# Mutating an antibody Fv against a Pseudoxanthomonas thioredoxin family protein

Target, a thioredoxin family protein from Pseudoxanthomonas: MKKLSSLATMLAACVFAAACSPNVQADPVQPTQTRPAPMAPDFKGIDNWINSSPKNLQDLRGKVVLVEFWTYSCINCVRVMPHVKQWHAKYKDQGLVVIGVHTPEYGYEKKLSNLRAAVQRLGITYPVAQDNGYETWNAYGNRYWPAMYLIDQQGRIVYQHFGEGQYEETEAMIRTLLSSGSVSQRPATSR

Starting Fv, numbered sequentially along each chain: VH: QVQLKESGPGLVQPSQTLSLTCTVSGFSLTKYMVNWVRQATGRGLEWMGGVLEQGIPSYNSALKSRLTITRDTSKSQVFLKMHSLQSEDTATYYCARFDRTNGPQGEMKAAWGQGTTVTVSS VL: DIQMTQSPASLSASLGETVTIECRASEDIRKYVAWYQQKPGKSPQLLIYNANKLHTGVPSRFSGSGSGTQYSLKINSLQSEDVASYFCQHPHIWATTFGGGTKLELK

Predicted structure:
Amino acid sequence: MKKLSSLATMLAACVFAAACSPNVQADPVQPTQTRPAPMAPDFKGIDNWINSSPKNLQDLRGKVVLVEFWTYSCINCVRVMPHVKQWHAKYKDQGLVVIGVHTPEYGYEKKLSNLRAAVQRLGITYPVAQDNGYETWNAYGNRYWPAMYLIDQQGRIVYQHFGEGQYEETEAMIRTLLSSGSVSQRPATSR
Amino acid sequence: QVQLKESGPGLVQPSQTLSLTCTVSGFSLTKYMVNWVRQATGRGLEWMGGVLEQGIPSYNSALKSRLTITRDTSKSQVFLKMHSLQSEDTATYYCARFDRTNGPQGEMKAAWGQGTTVTVSS
Amino acid sequence: DIQMTQSPASLSASLGETVTIECRASEDIRKYVAWYQQKPGKSPQLLIYNANKLHTGVPSRFSGSGSGTQYSLKINSLQSEDVASYFCQHPHIWATTFGGGTKLELK
């Protein structure tokens, strides 16, 4: 039980997700006025990486990055995970990079051996960044488990979704960005 | 309506393997975790394990070495096998759901079977 | 491992009394506590979830409270149908745990 003694995370995820749930945050960057979407914060204060060497967003320019905040005891996160795993498998060779930022809800979730066991048990093969200090969470201003942020080839957050659901909309945005990514070396409209 | 029903032998001999079936209706096993919980007469509830909606098993570490939980989603059935039975395994065995929905209220939904009593005796 | 320590193990009370059952978690469980009533020969029935949320159909004389590691179930104005065993639970997809139970009887 020590590695499986994670607290049920459903309540915390529901509390945070329910408070702030606007589906309207899925809109892409507005095409007029050319104010660029905000730059995604980098990964800050990561304790350990699992399934990869350390990553940073500068090295990921040219890729579409899906950042997913999760914790392994969160039932809502576990319910979302098959979709995230499917997108990773389906799109990784087309320029999608999935990064699971594990931000703990409970103290025992901070233990690296517990996180490694959960990653293995859940069959996660994409990179996982251990965010015990909440530094990446706070840099994103994130308030929910689960939370997803799509980052375009220029490093800008262009779509976000909190909680379960919106899987077809999220996947459609991934495909749209990857189609643009076939031409992502062309400058994005930014100012 | 959500229903769960346990079935299996009522009497088993020591050292044998227990095999129980939980048949569910009113929900899909691909959308909800089903758990096994047992209770010795006059004792507390002991979570044994379960199978997540993705088919991943979860086990109580104290029972893991002799416990296997599987399912057949097409038959809406969850199975429990436990090896090397002893008299201390005499209990009522329940299958249950007690996971939460993701929604505005964050409601917990709990549903338990009626239980099946298993006696481990010569 | 989260351990749930429930007290008392047994309790006798008179009709109309208020009773309180305690449950202590070995770590902060952030109100992820459920309470069940179990009558003899029956399966557990949910009373309270999320520490203080009353399950649909449960009489309002039942209430839950607590935070961190300390949680309580309260029964106001005890009635004869409240004679049962009561259990706290920390539900967890990888390691659900129950308290040891409290048997409530009438004096």

Every structure and effect on binding here comes from computation, not experiment.

## Heavy-chain R100Y/T101S

Q: In CDR-H3, Arg100 has no stable target contact and Thr101 grazes target Arg79. What do tyrosine and serine do?

A: Predicted affinity increases, making this mutant the current lead. The Fv repositions: Tyr100 meets target Ile75 and forms a backbone hydrogen bond with Arg79, while Ser101 and heavy-chain Asn102 hydrogen-bond to target Asn76. An aromatic ring plausibly suits the greasy isoleucine, but the mutations share the credit.

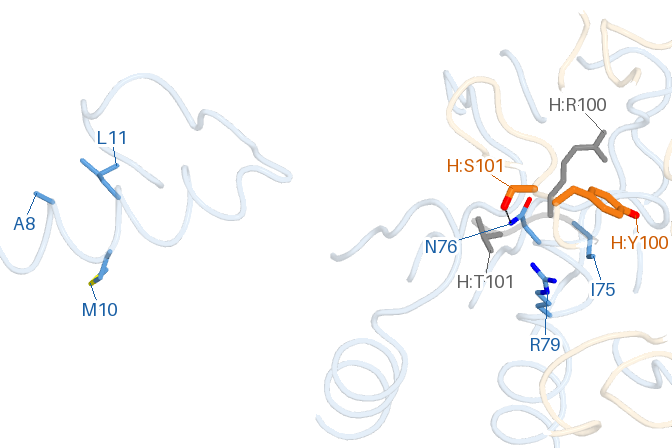
Heavy-chain R100Y/T101S near target Ile75, Asn76 and Arg79, with old side chains gray, new ones orange and target residues blue. These views use one predicted model apiece and draw its polar contacts as dashes; the text counts only contacts that most of the models share.

## Heavy-chain I56F, light-chain D28Y

Q: Ile56 rests against target Leu122, and Asp28 skims target Tyr106. What if both become aromatic?

A: The pair is predicted to weaken binding. The rings merely reproduce the old contacts, while heavy-chain Asn102 loses target Cys74 and Ile75, which may explain the cost.

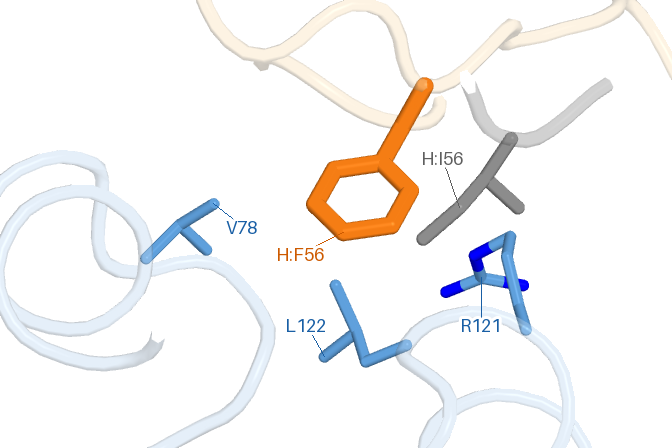
Heavy-chain I56F with target Val78, Arg121 and Leu122.

## Heavy-chain Q54H, light-chain E27Y

Q: Gln54 touches target Pro82 and hydrogen-bonds to the Val78 backbone; Glu27 brushes target Gly107 and Tyr108. How do histidine and tyrosine compare?

A: Predicted affinity is about unchanged, so the lead stays. His54 lies against Val78 and Pro82, and Tyr27 against Tyr108. Added packing may offset the lost hydrogen bond.

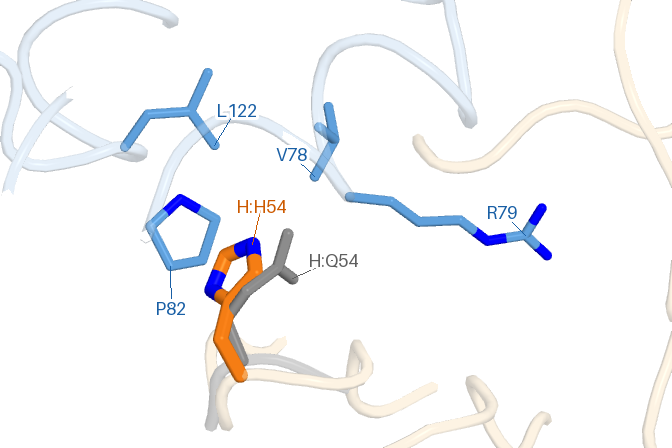
Heavy-chain Q54H with target Val78, Arg79 and Pro82.

## Heavy-chain I56Y/S101T

Q: Ile56 contacts target Leu122, and Ser101 hydrogen-bonds to target Asn76. What follows from tyrosine and threonine here?

A: This mutant is predicted to bind worse. Tyr56 keeps Leu122, adds target Val78 and hydrogen-bonds to Lys85, but the Fv moves, Thr101 disengages and heavy-chain Tyr100 leaves target Ile75. The CDR-H3 losses seem to outweigh the gains.

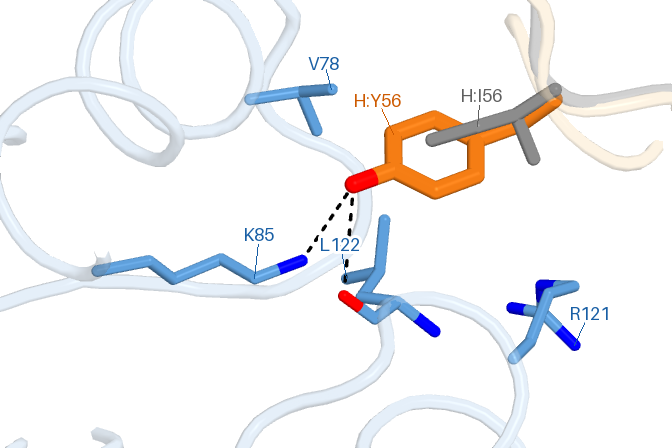
Heavy-chain I56Y with target Val78, Lys85 and Leu122, the old binder overlaid on the new pose.

## Light-chain Y32D

Q: Tyr32 hydrogen-bonds to target Glu105. How does aspartate fare?

A: Predicted affinity decreases. Asp32 only grazes target Tyr106, and CDR-H3 loses contacts with target Cys74 and Ile75 as the Fv resettles. A carboxylate probably makes a poor neighbor for the negatively charged Glu105.

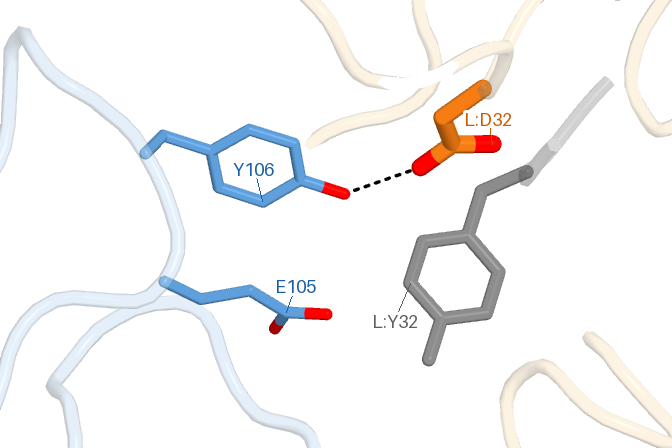
Light-chain Y32D with target Glu105 and Tyr106.

## Heavy-chain N102I, light-chain I93D

Q: Asn102 touches target Cys74 and hydrogen-bonds to Ile75 and Asn76; Ile93 sits against target Ile75 and Val78. What if the polar residue turns hydrophobic and the hydrophobic one acidic?

A: Predicted affinity decreases sharply, and the complex cannot be modelled reliably. Burying a charge against aliphatic residues could be responsible, as could removing asparagine's amide; this mutant cannot separate them.

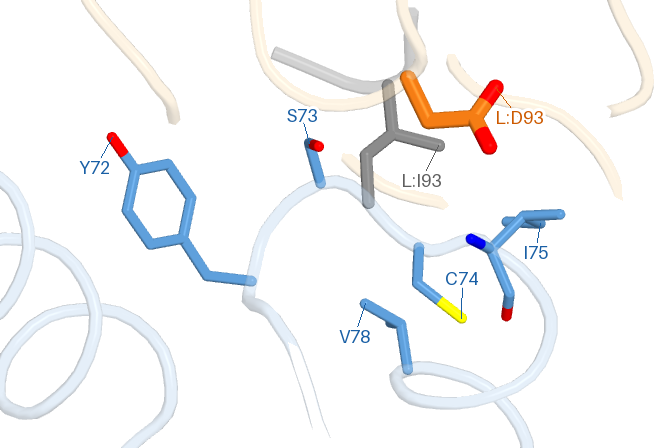
Light-chain I93D with target Cys74, Ile75 and Val78.

## Heavy-chain S101T, light-chain H92N

Q: Ser101 hydrogen-bonds to target Asn76; His92 contacts target Ser73 and hydrogen-bonds to Tyr108. What do threonine and asparagine change?

A: Predicted binding holds about level, and the lead is retained. Asn92 preserves the Tyr108 bond without histidine's packing, and Thr101 finds no lasting partner. The lost contacts apparently matter little in this combination.

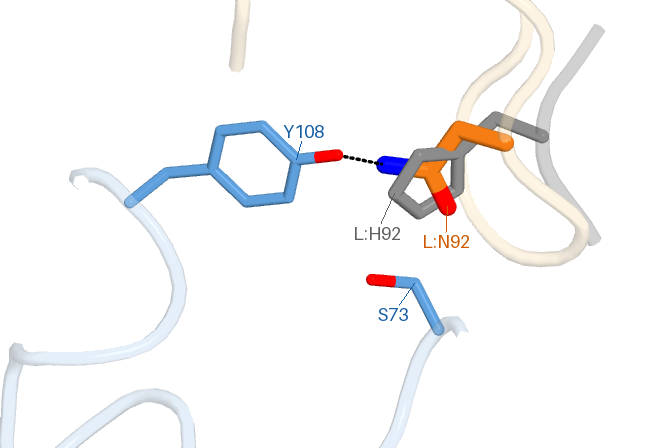
Light-chain H92N with target Ser73 and Tyr108.

## Heavy-chain Q54I

Q: Gln54 hydrogen-bonds to the backbone of target Val78 and touches Pro82. What happens with isoleucine?

A: The mutation is predicted to weaken binding. Ile54 contacts Val78 and Pro82, but the Fv shifts and CDR-H3 loses contacts with target Cys74 and Ile75. Histidine also gave up the hydrogen bond, without a net cost in its pair, so the displacement may matter more.

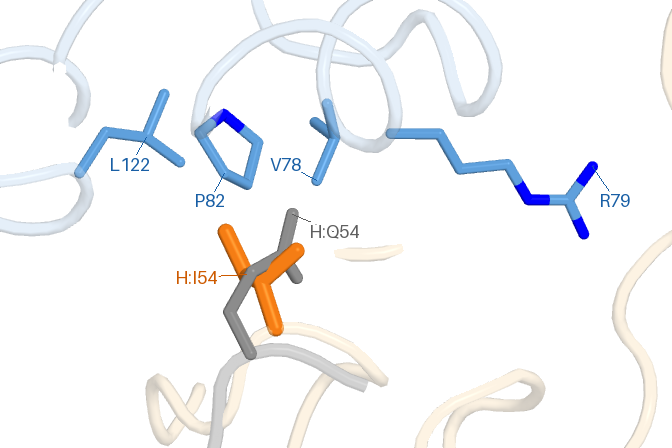
Heavy-chain Q54I with target Val78, Arg79 and Pro82.

## Light-chain H92M

Q: His92 lies against target Ser73 and Tyr108, hydrogen-bonding to the latter. What does methionine do?

A: It is predicted to strengthen binding, and this mutant becomes the current lead. Met92 retains both neighbors, light-chain His90 now hydrogen-bonds to Tyr108, and light-chain Glu27 engages the target Gly107 backbone. A flexible, nonpolar side chain may let these residues settle in, despite some lost heavy-chain contacts.

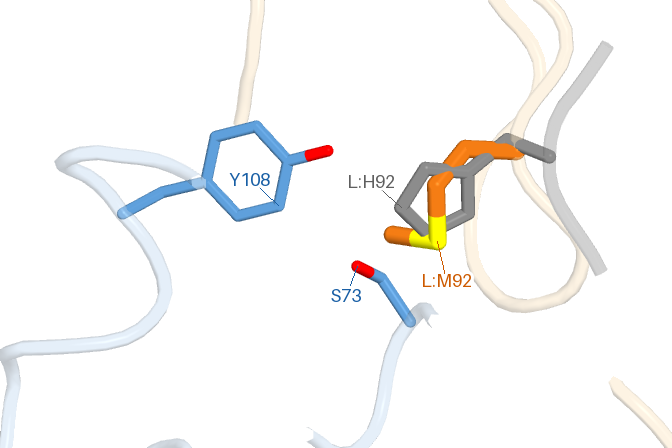
Light-chain H92M with target Ser73 and Tyr108.

## Light-chain E27L

Q: Glu27 now nestles against target Gly107 and Tyr108, hydrogen-bonding to their backbone. How does leucine compare?

A: This mutant is predicted to bind much worse. Leu27 scarcely reaches Tyr108 and the Fv moves. Leucine's side chain cannot accept backbone hydrogen bonds, the likely problem; tyrosine was tolerated in a pair before those bonds had formed.

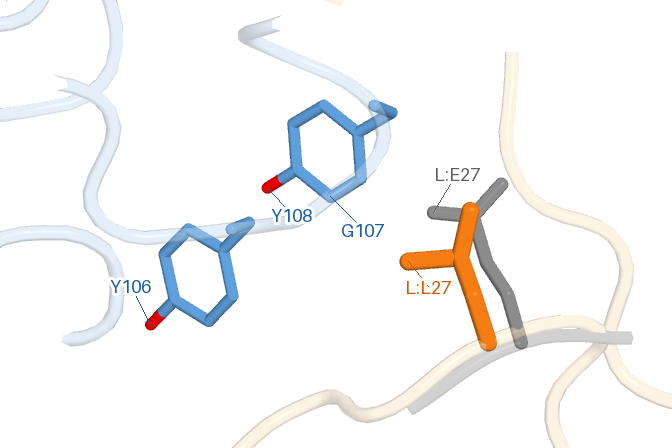
Light-chain E27L with target Tyr106, Gly107 and Tyr108.

## Light-chain R30Y

Q: Arg30 leans on target Glu105 and Tyr106. What does tyrosine bring?

A: Predicted affinity hardly moves, so Arg30 stays. Tyr30 keeps both contacts and hydrogen-bonds to the Glu105 backbone, but in the adjusted pose light-chain Glu27 loosens its hold. Gains and losses appear to cancel.

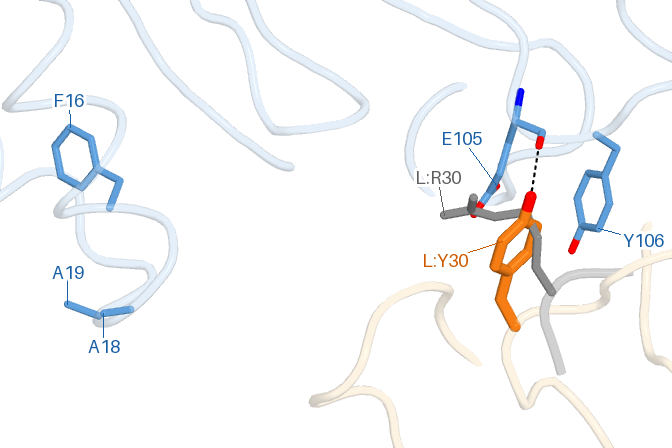
Light-chain R30Y with target Ala18, Glu105 and Tyr106.

## Heavy-chain P104Y, light-chain H90R

Q: Pro104 skims target Tyr106; His90 contacts Tyr106 and hydrogen-bonds to Tyr108. What comes of tyrosine and arginine?

A: Predicted affinity decreases steeply. Tyr104 merely brushes target Asn76 and Trp145, Arg90 bonds to Tyr106 instead of Tyr108, and light-chain Glu27 loses contacts with Gly107 and Tyr108 as the Fv repositions. Disrupting that network probably hurts, though either mutation could be responsible.

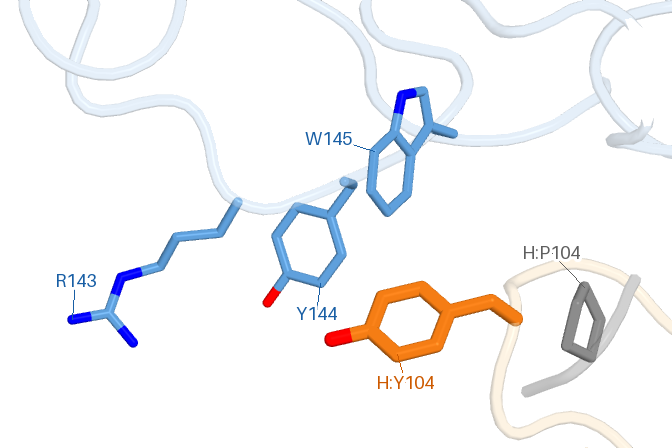
Heavy-chain P104Y with target Arg143, Tyr144 and Trp145, the old binder overlaid on the new pose.

## Heavy-chain S101N, light-chain Y32S

Q: In the current lead, Ser101 makes a backbone hydrogen bond with target Arg79, and Tyr32 only grazes target Tyr106. What do asparagine and serine do?

A: Together they are predicted to strengthen binding, and both carry forward. The Fv resettles, with Ser32 against Tyr106 and Asn101 lightly touching target Ile75 and Asn76. Serine may fit by being small without aspartate's charge, but neither mutation is tested alone.

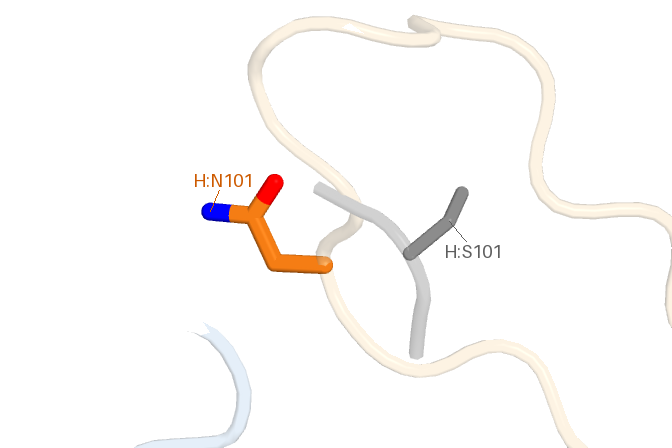
Heavy-chain S101N, the old binder overlaid on the new pose, with no target residue near enough to draw.

## Light-chain I29L

Q: Ile29 makes glancing contact with target Tyr106. Does switching to its isomer matter?

A: Predicted affinity increases, and this mutant becomes the current lead. Leu29's own contact is just as faint and does not explain the gain. The effect may be indirect: heavy-chain Asn101 now hydrogen-bonds to target Asn76, and light-chain Glu27 again lies against target Gly107.

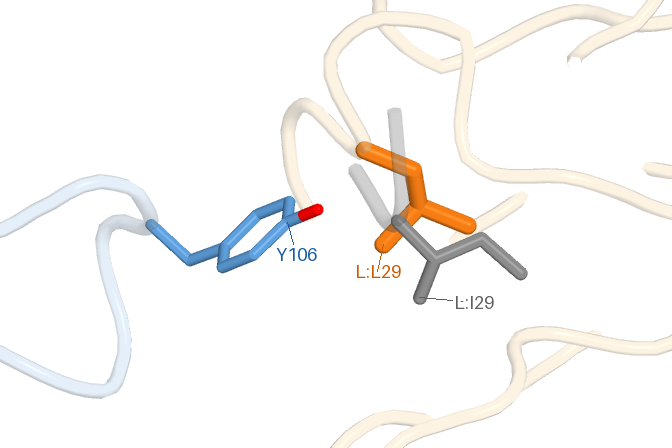
Light-chain I29L with target Tyr106.

## Heavy-chain E53L

Q: Glu53 forms a salt bridge with target Arg79. What happens with leucine?

A: The mutant is predicted to bind worse. Leu53 contacts target Ile75, Val78 and Arg79, but the salt bridge vanishes and the Fv shifts, breaking the bonds from heavy-chain Asn101 to Asn76 and light-chain Glu27 to Gly107. Hydrophobic contact seems a poor substitute for the charge pair.

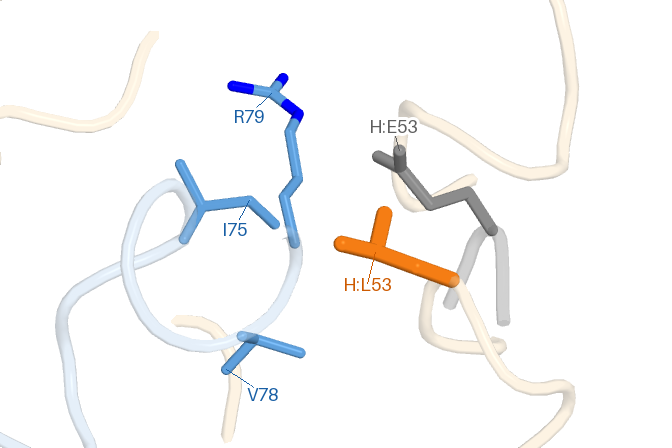
Heavy-chain E53L with target Ile75, Val78 and Arg79.

## What this target wants

The best design carries heavy-chain R100Y/T101N and light-chain I29L/Y32S/H92M. It is predicted to bind far better than the start, with a confidently modelled interface.

Final sequence: VH: QVQLKESGPGLVQPSQTLSLTCTVSGFSLTKYMVNWVRQATGRGLEWMGGVLEQGIPSYNSALKSRLTITRDTSKSQVFLKMHSLQSEDTATYYCARFDYNNGPQGEMKAAWGQGTTVTVSS VL: DIQMTQSPASLSASLGETVTIECRASEDLRKSVAWYQQKPGKSPQLLIYNANKLHTGVPSRFSGSGSGTQYSLKINSLQSEDVASYFCQHPMIWATTFGGGTKLELK

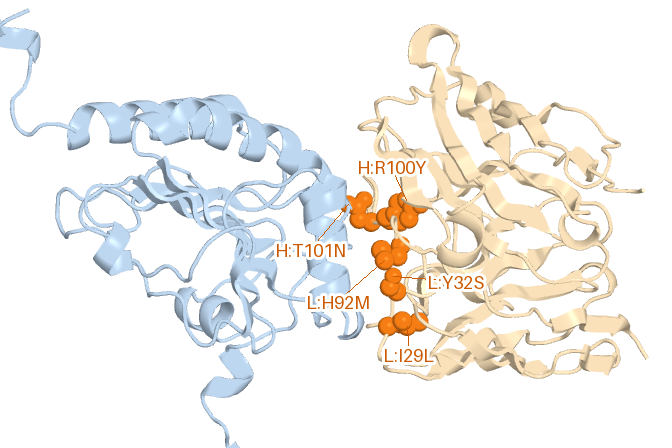
The final complex, target pale blue and binder pale orange, with side chains that differ from the start as orange spheres.

Around target Ile75 and Val78, the predictions favor hydrophobic cover from heavy-chain Tyr100 and light-chain Ile93, with polar partners alongside: heavy-chain Asn101 for target Asn76 and an acid at heavy-chain 53 for target Arg79. Light-chain Trp94, never mutated, spans target Tyr72, Arg121 and Leu122.

Along target Glu105 to Tyr108, they favor a light chain with a hydrogen-bond acceptor at 27, histidine at 90, flexible methionine at 92 and a small, neutral residue at 32, supported by Leu29. Light-chain 30 accepts arginine or tyrosine.

They disfavor leucine in place of heavy-chain Glu53 or light-chain Glu27, isoleucine at heavy-chain 54 and aspartate at light-chain 32. On weaker evidence from paired mutations, they also disfavor aromatics at heavy-chain 56, and charges at light-chain 90 or 93.